# Editing a minibinder against an HTH hxlR-type protein

The target is a bacterial HTH hxlR-type domain-containing protein.

Target sequence: MHTFKGKEYPCCTSLTMGVIGGKWKTVIIYHLIEGPLRYSELRKQMPSVTERTLSLQLKTLESDGIIDRKVYTTKPPLKVEYMLTDLGKSLIPLINAIADWGRKADEV

Starting binder: MSKKKSKSSKEERAMRLFELLDEIMFPVYDIMYKKGASDDERDEIVDEVYNMFMYLIDKLDDDALKEKLLDYVKKRLS

In silico complex, binder last:
């Protein structure tokens, strides 16, 4: 068994898919590669996503230590951005490989 | 002993809170569309509502939170 953030996985690949698997997590990470983004900026990159789905994915990525939230203001309304943690940045080569495969598949 | 409340009630409430966000944001988008908000205004309002929701969700009940956020958007665009 392999363990990450208190969850157990039967193999290393299943651990990775538990962290980044699903429709939106890899897309979120991809768009954060170039730097921090606000919620609305992420939302616009994924026009079919519901608010519930996006907020849940962001919460899960934050809970897994892949992304952080940064609050920039002390006065309401608060301005908040999301960014990759060091752990999240370690996924960049994998995320790029996923994107590269997708670009090649689109050309076929 | 009668049945006790599952301790997953907190987790069930958390899931329902994210559904509440959809319930709030759908009319927010409708208000912005009807008022002809610019792209910049929409981005700002979405961020403002989302960030206020995340701050207030533990401080207001669902109906009060909905009312507060929808009133905010209406005033913001008036």
């Amino acid at each position: 068994m392999h363990t990450f953030k208190g969850k157990e996985y039967p193999c290393c690949t299943s651990l990775t898919m538990g962290v980044i698997g699903g429709k939106w997590k890899t897309v979120i990470i991809y768009h954060l590669i170039e730097g921090p983004l606000r919620y609305s900026e992420l939302r616009k990159q994924m026009p079919s996503v519901t608010e519930r789905t996006l907020s849940l994915q962001l919460k899960t990525l934050e809970s897994d230590g892949i992304i952080d939230r940064k609050v920039y203001t002390t006065k309401p309304p608060l301005k908040v951005e999301y960014m990759l943690t060091d752990l999240g940045k370690s996924l960049i080569p994998l995320i790029n490989a996923i994107a590269d495969w997708g670009r090649k598949a689109d050309e076929v | 002993m009668s049945k006790k409340k599952s301790k997953s009630s907190k987790e069930e409430r958390a899931m329902r809170l994210f559904e509440l966000l959809d319930e709030i944001m759908f009319p927010v988008y409708d208000i912005m569309y009807k008022k002809g908000a610019s792209d910049d205004e929409r981005d700002e309002i979405v961020d403002e509502v989302y960030n206020m929701f995340m701050y207030l969700i533990d401080k207001l009940d669902d109906d009060a939170l909905k009312e507060k956020l929808l009133d905010y958007v209406k005033k913001r665009l008036s």

All structures and outcomes here are model predictions, and none has been tested by experiment.

## Step 1: D47Q+E48W

On binder helix 2, D47 forms a salt bridge with the target's R38 and hydrogen-bonds to its S40, while E48 rests against its P77. Is D47Q+E48W predicted to make the binder less sticky?

Yes, less sticky, so the starting design remains the incumbent, the best so far. The variant has no reliable placement on the target. Losing the charge that pairs with R38 could be responsible, as could the bulk of tryptophan.

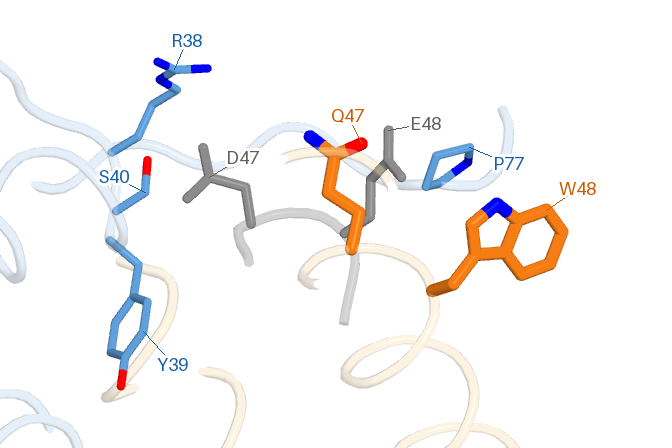
D47Q+E48W overlaid on the earlier pose near target R38, Y39, S40 and P77, with old side chains gray, new ones orange and target residues blue. Only one of the repeated predictions is pictured each time, with dashes for its possible hydrogen bonds; the discussion ignores those that don't recur across predictions.

## Step 2: Y72W

Y72, on binder helix 3, only grazes the target's P77. True or false: Y72W changes predicted binding very little.

True, and the incumbent stays. The tryptophan makes no lasting contact, which suggests that this position is too peripheral for a larger ring to matter.

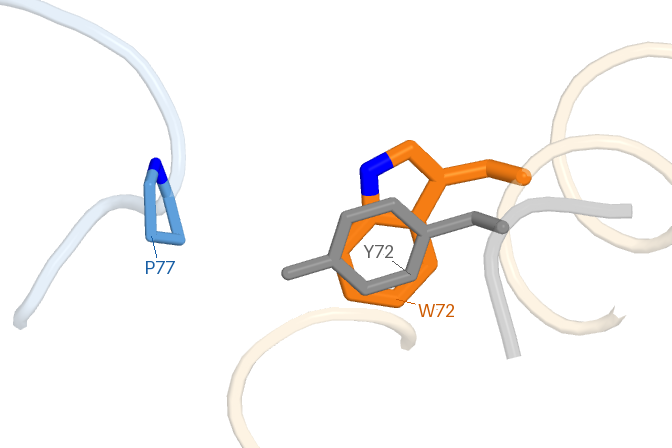
Y72W beside target P77.

## Step 3: D43Q

D43, on binder helix 2, lies against the target's K44 and forms a salt bridge with it. Does D43Q compromise predicted recognition of the target?

Yes, recognition suffers, and the edit is dropped. No dependable pose emerges. Glutamine is longer and neutral, so it probably cannot replace the charge pairing with the lysine.

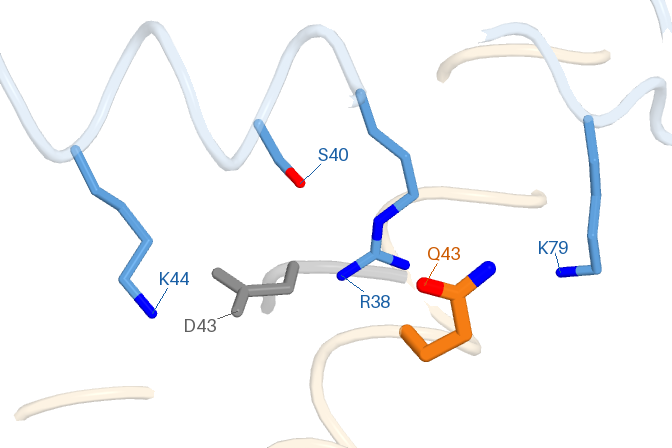
D43Q overlaid on the earlier pose near target R38, S40, K44 and K79.

## Step 4: E19Y+E48L

E19, on binder helix 1, leans against the target's R52, and E48 against its P77. With E19Y+E48L, is the binder expected to lose stickiness?

Yes, and neither edit is kept. The model cannot place the variant with confidence. Both edits remove negative charge from a binder facing many arginines and lysines, a plausible cost, though their effects cannot be separated.

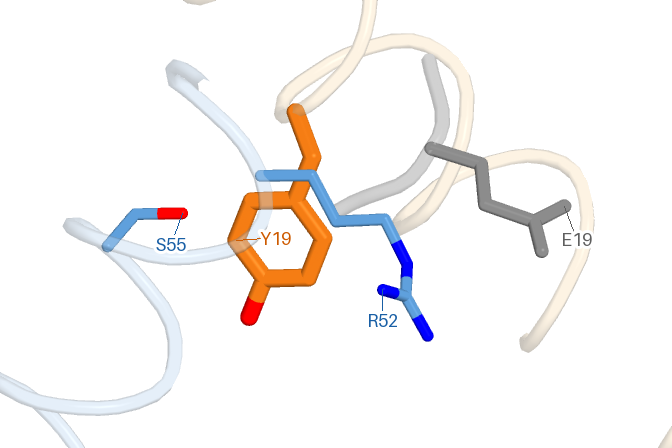
E19Y overlaid on the earlier pose near target R52 and S55.

## Step 5: Y50H+K68S

Y50, on binder helix 2, nestles against the target's Y39, S55 and Y82 and hydrogen-bonds to Y82. K68, on helix 3, has no steady contact. True or false: Y50H+K68S makes little difference to predicted binding.

False; binding improves, and this variant becomes the incumbent. H50 keeps the tyrosine's contacts and adds a hydrogen bond to target S55, while S68 stays off the target. Binder M54 now meets target K59, and binder D58 forms salt bridges with K59 and R69. A smaller polar ring may let helix 2 settle better, but neither edit is tested alone.

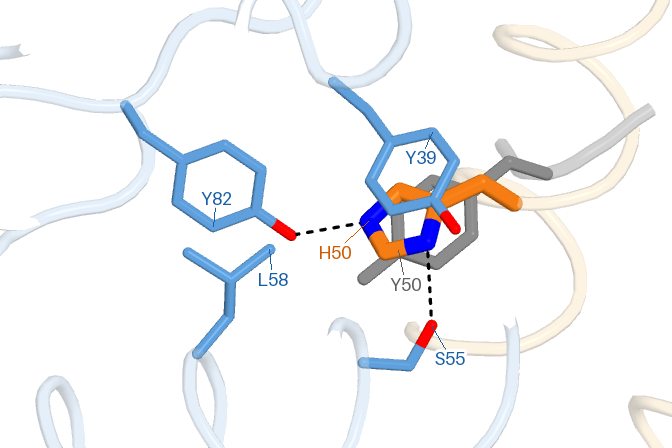
Y50H among target Y39, S55, L58 and Y82.

## Step 6: D22S

D22, on binder helix 1, touches the target's R52 and hydrogen-bonds to the backbone of its E51 and R52. Does D22S impair recognition in the model?

Yes, it does, and the incumbent stands. The variant's pose is uncertain. Those backbone groups sit at the start of a target helix, where a hydrogen-bond acceptor is typically welcome, and serine may be too short to reach them.

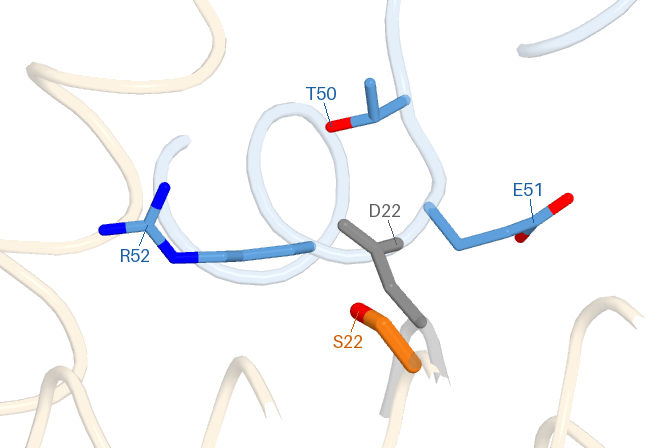
D22S overlaid on the earlier pose near target T50, E51 and R52.

## Step 7: E19Y+H50F

Binder E19 touches the target's R52, and binder H50 sits against its Y39, S55 and Y82, hydrogen-bonding to the last two. Does E19Y+H50F leave the binder less sticky, by prediction?

Yes, less sticky, and the pair is discarded. No convincing complex is modelled. Phenylalanine cannot make the histidine's hydrogen bonds, but E19Y also appears in the weaker variant of step 4, so either edit could be responsible.

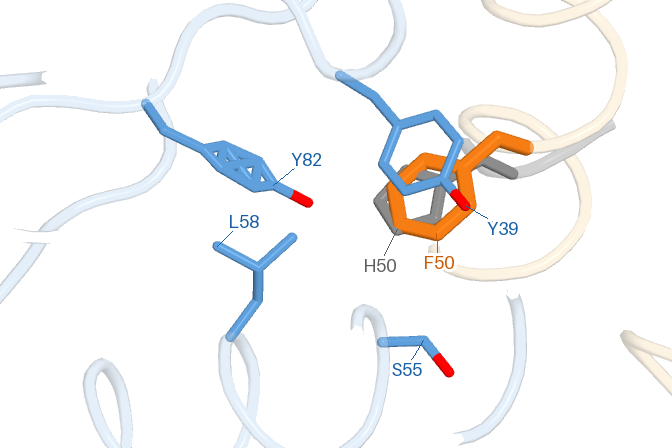
H50F among target Y39, S55, L58 and Y82.

## Step 8: A14E

A14, on binder helix 1, has no steady contact with the target. True or false: A14E leaves computed binding about where it is.

False; binding improves, and A14E joins the incumbent. The glutamate only brushes target K59, while binder D22 gains a salt bridge with target R52. Extra negative charge near these basic residues may help more than so light a touch suggests.

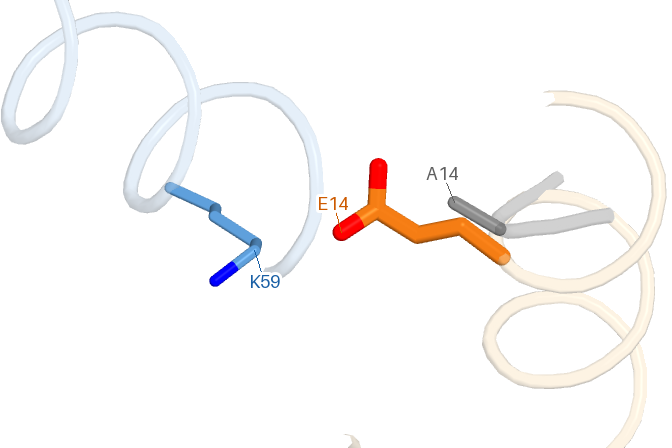
A14E beside target K59.

## Step 9: E44D

E44, on binder helix 2, makes no lasting contact with the target. Is E44D predicted to compromise recognition?

No, recognition is essentially unaffected, and the incumbent keeps E44. The aspartate does form a salt bridge with target R38. That arginine already pairs with binder D47, so another partner may add little.

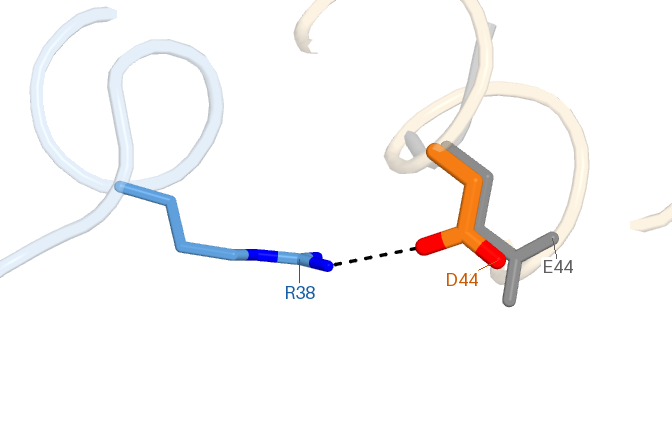
E44D beside target R38.

## Step 10: L21I

L21, on binder helix 1, lies against the target's E51. With L21I, does the modelled binder become less sticky?

No, it is about equally sticky, and the edit is not adopted. Isoleucine keeps the contact with E51, although binder F18 loses touch with target R52. Similar size and the same lack of charge probably explain the tie.

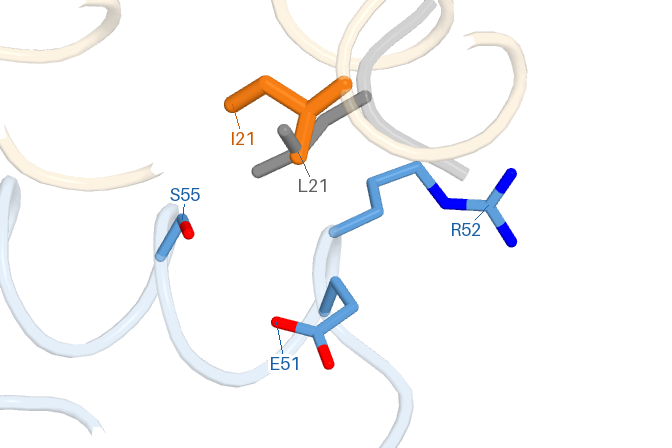
L21I near target E51, R52 and S55.

## Step 11: D43T

In the incumbent, binder D43 rests against the target's S40 and forms a salt bridge with its K44. True or false: D43T has little effect on predicted binding.

False; binding deteriorates, so D43 stays. Threonine just skims S40, and the salt bridge is gone. Together with D43Q, this suggests that a neutral polar group is a poor substitute for the aspartate.

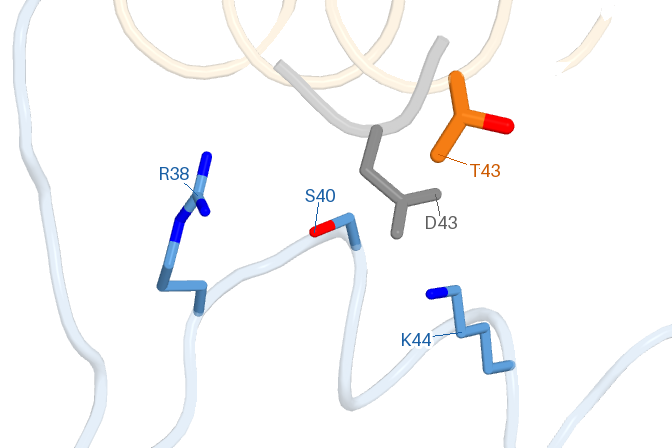
D43T near target R38, S40 and K44.

## Step 12: L21D

Binder L21 offers an uncharged surface to the target's E51. Does L21D compromise predicted recognition?

Yes, severely, and the incumbent is unchanged. The model finds no trustworthy pose. Aspartate would put negative charge beside a negative glutamate, and that repulsion is the likely reason it costs so much more than isoleucine.

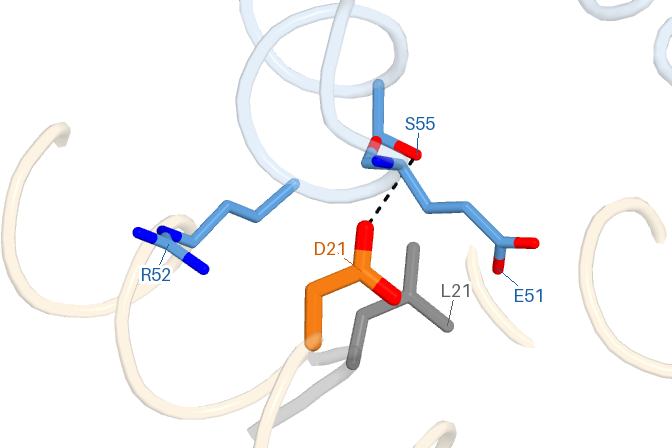
L21D near target E51, R52 and S55.

## Step 13: D22N

Binder D22 now touches the target's R52, hydrogen-bonds to its backbone and forms a salt bridge with its side chain. Is the binder expected to be less sticky with D22N?

Yes, less sticky, so the edit is set aside. Asparagine keeps the touch and the backbone hydrogen bond but loses the salt bridge. It seems to give up the charge without offering any extra reach in return.

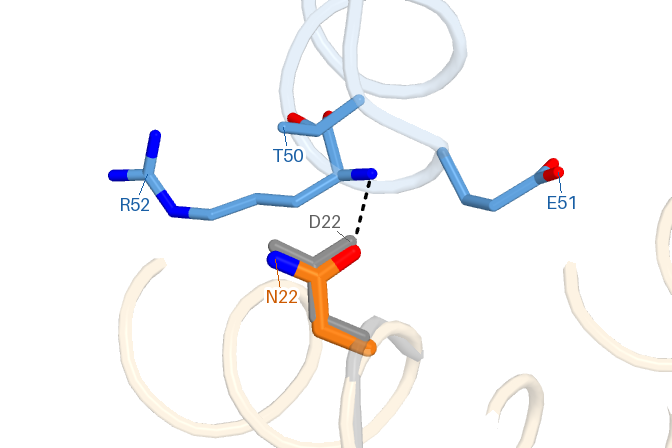
D22N near target T50, E51 and R52.

## Step 14: I57G

I57, on binder helix 2, has no steady contact with the target. True or false: I57G hardly alters modelled binding.

False; binding improves, and the variant becomes the incumbent. Glycine makes no contact either, while binder F18 loses touch with target R52 and binder Y55 with target L78. The contacts do not explain the gain.

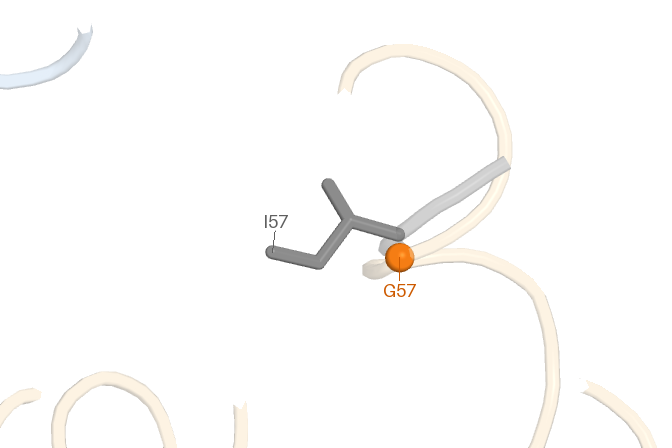
I57G, with no target residue close enough to draw.

## Step 15: L21K+D22Q+E44D

Binder L21 lies against the target's E51, binder D22 holds its R52 by a backbone hydrogen bond and a salt bridge, and binder E44 has no steady partner. Does L21K+D22Q+E44D compromise predicted recognition?

No, recognition improves, and all three edits are carried forward. K21 forms a salt bridge with target E51 and hydrogen-bonds to target Y39 and S55. Q22 gives up its salt bridge but touches both E51 and R52 and hydrogen-bonds to their backbone. D44 pairs with target R38 and K79. Meanwhile, binder H50 loses its hydrogen bond to S55, and binder N51 its bond to the backbone of target L78.

A positive charge facing E51 fits the lesson of L21D, and glutamine's length may offset its lack of charge. E44D made little difference alone on an earlier incumbent, but no single edit can be credited here.

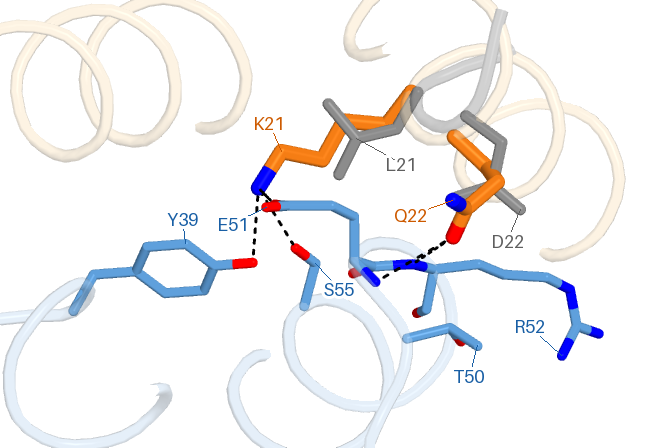
L21K+D22Q near target Y39, T50, E51, R52 and S55.

## Step 16: E19A

Binder E19 still leans against the target's R52. With E19A, does predicted stickiness fall?

Yes, it falls, and E19 is retained. Alanine has no steady contact, and binder Q22 no longer rests against target E51, although binder N51 regains its hydrogen bond to the backbone of target L78. The glutamate's reach and charge probably both help beside the arginine.

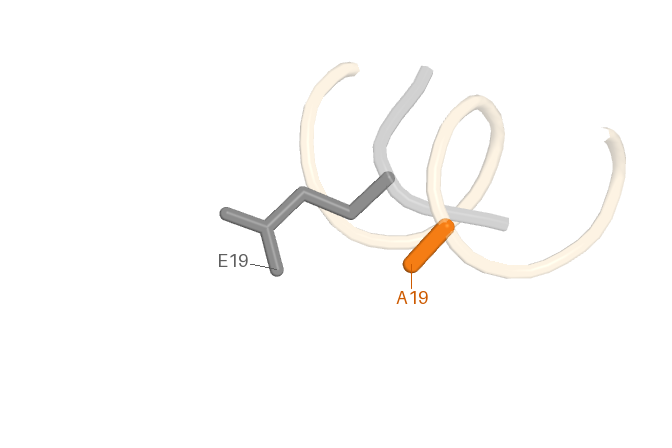
E19A with the old binder overlaid on the new pose, and no target residue close enough to draw.

## Step 17: E19A+M54V

Binder E19 touches the target's R52, and M54, on binder helix 2, lies against its K59. True or false: E19A+M54V changes predicted binding very little.

False; binding deteriorates sharply, and the incumbent holds. A19 again has no partner, and V54 touches target R69 instead of K59. Binder N51 regains its bond to target L78, but binder E14, F18 and K21 lose their contacts with target L56, K59 and S55, respectively.

The drop exceeds that of E19A alone, which implicates M54V. A short, branched valine may support this part of the interface less well than a long, flexible methionine.

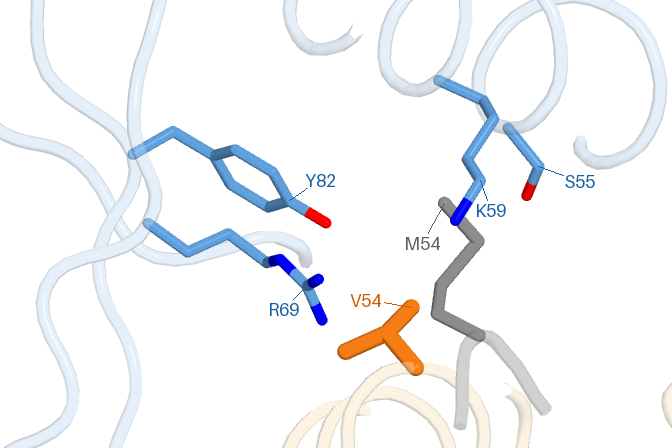
M54V near target S55, K59, R69 and Y82.

## Step 18: K4M

K4 sits in a loop near the binder's N-terminus, with no steady target contact. Does K4M harm recognition in the model?

No, recognition is about the same, and the edit is not kept. Methionine finds no partner either, so the position probably lies too far away to matter.

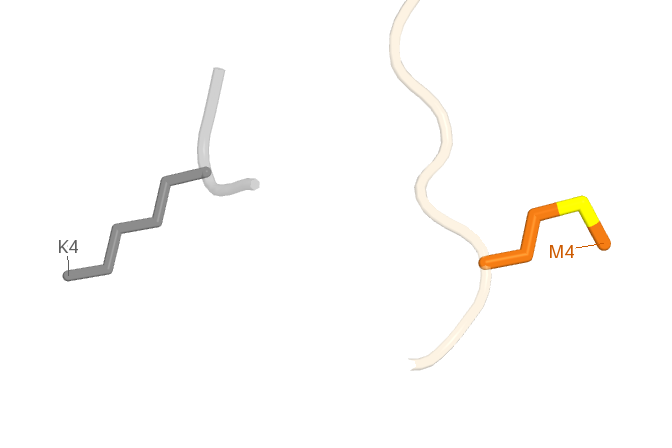
K4M with the old binder overlaid on the new pose, and no target residue close enough to draw.

## Step 19: F18S+D43E+H50T

F18, on binder helix 1, spreads across the target's R52, S55, L56 and K59. Binder D43 touches target S40 and pairs with K44, while binder H50 sits against target Y39, S55 and Y82, hydrogen-bonding to Y82. Is F18S+D43E+H50T predicted to make the binder less sticky?

Yes, far less sticky, and the edits are dropped. The variant has no reliable pose. Replacing both rings with small side chains probably strips away much of the close packing, and glutamate may misplace the charge at 43, but the separate costs are unknown.

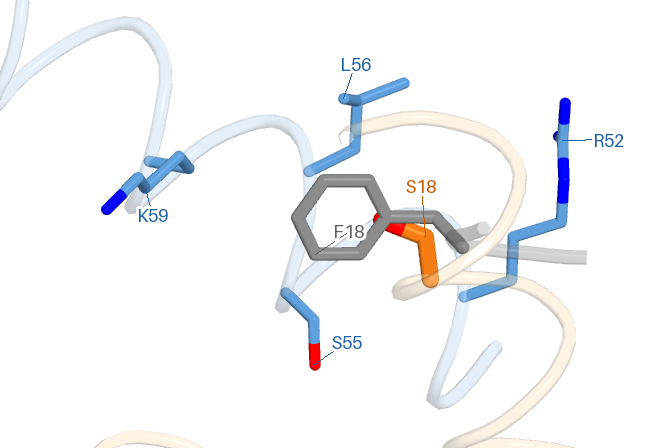
F18S near target R52, S55, L56 and K59.

## What does this target want from a binder?

The best design overall is the incumbent from step 15, carrying A14E+L21K+D22Q+E44D+Y50H+I57G+K68S. Its interface is modelled with confidence, and it is predicted to bind far better than the starting design.

Final binder: MSKKKSKSSKEEREMRLFELKQEIMFPVYDIMYKKGASDDERDDIVDEVHNMFMYLGDKLDDDALKESLLDYVKKRLS

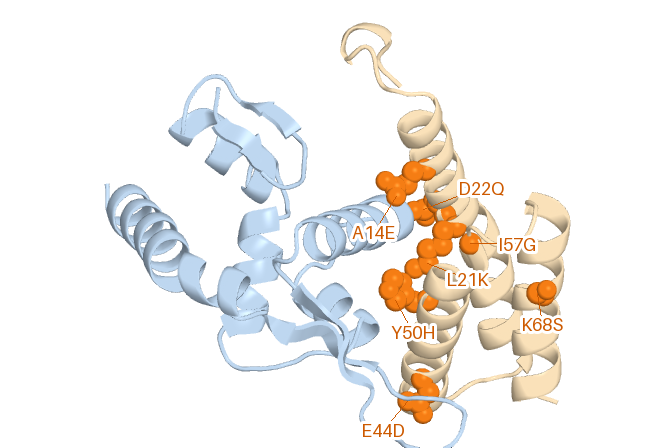
The final complex, with the target pale blue, the binder pale orange and side chains that differ from the start as orange spheres.

On binder helix 1, the predictions favor a large hydrophobic ring at 18, lying across target R52, S55, L56 and K59, with glutamates at 14 and 19. Facing target E51, position 21 accepts leucine or isoleucine, and holds lysine in the best design. Position 22 appears to need an acceptor for the backbone of E51 and R52: aspartate, or glutamine alongside K21. Binder M25 and Y29 also contact E51, but are never varied.

On helix 2, the predictions favor aspartates at 43 and 47, facing target K44, R38 and S40, while 44 accepts either acid. A ring that can hydrogen-bond to target Y82 suits position 50, and methionine suits 54, beside target K59. Binder V46, E48 and N51 complete this face. The evidence at 18, 47, 48 and 50 comes only from combined edits, and the benefit of G57 is unexplained.

The predictions argue against negative charge at 21, serine or asparagine at 22, neutralizing 19 or 43, valine at 54, and shrinking the rings at 18 and 50 together. Overall, they favor acids facing the target's basic residues, a positive partner for its E51, and close packing around its S55.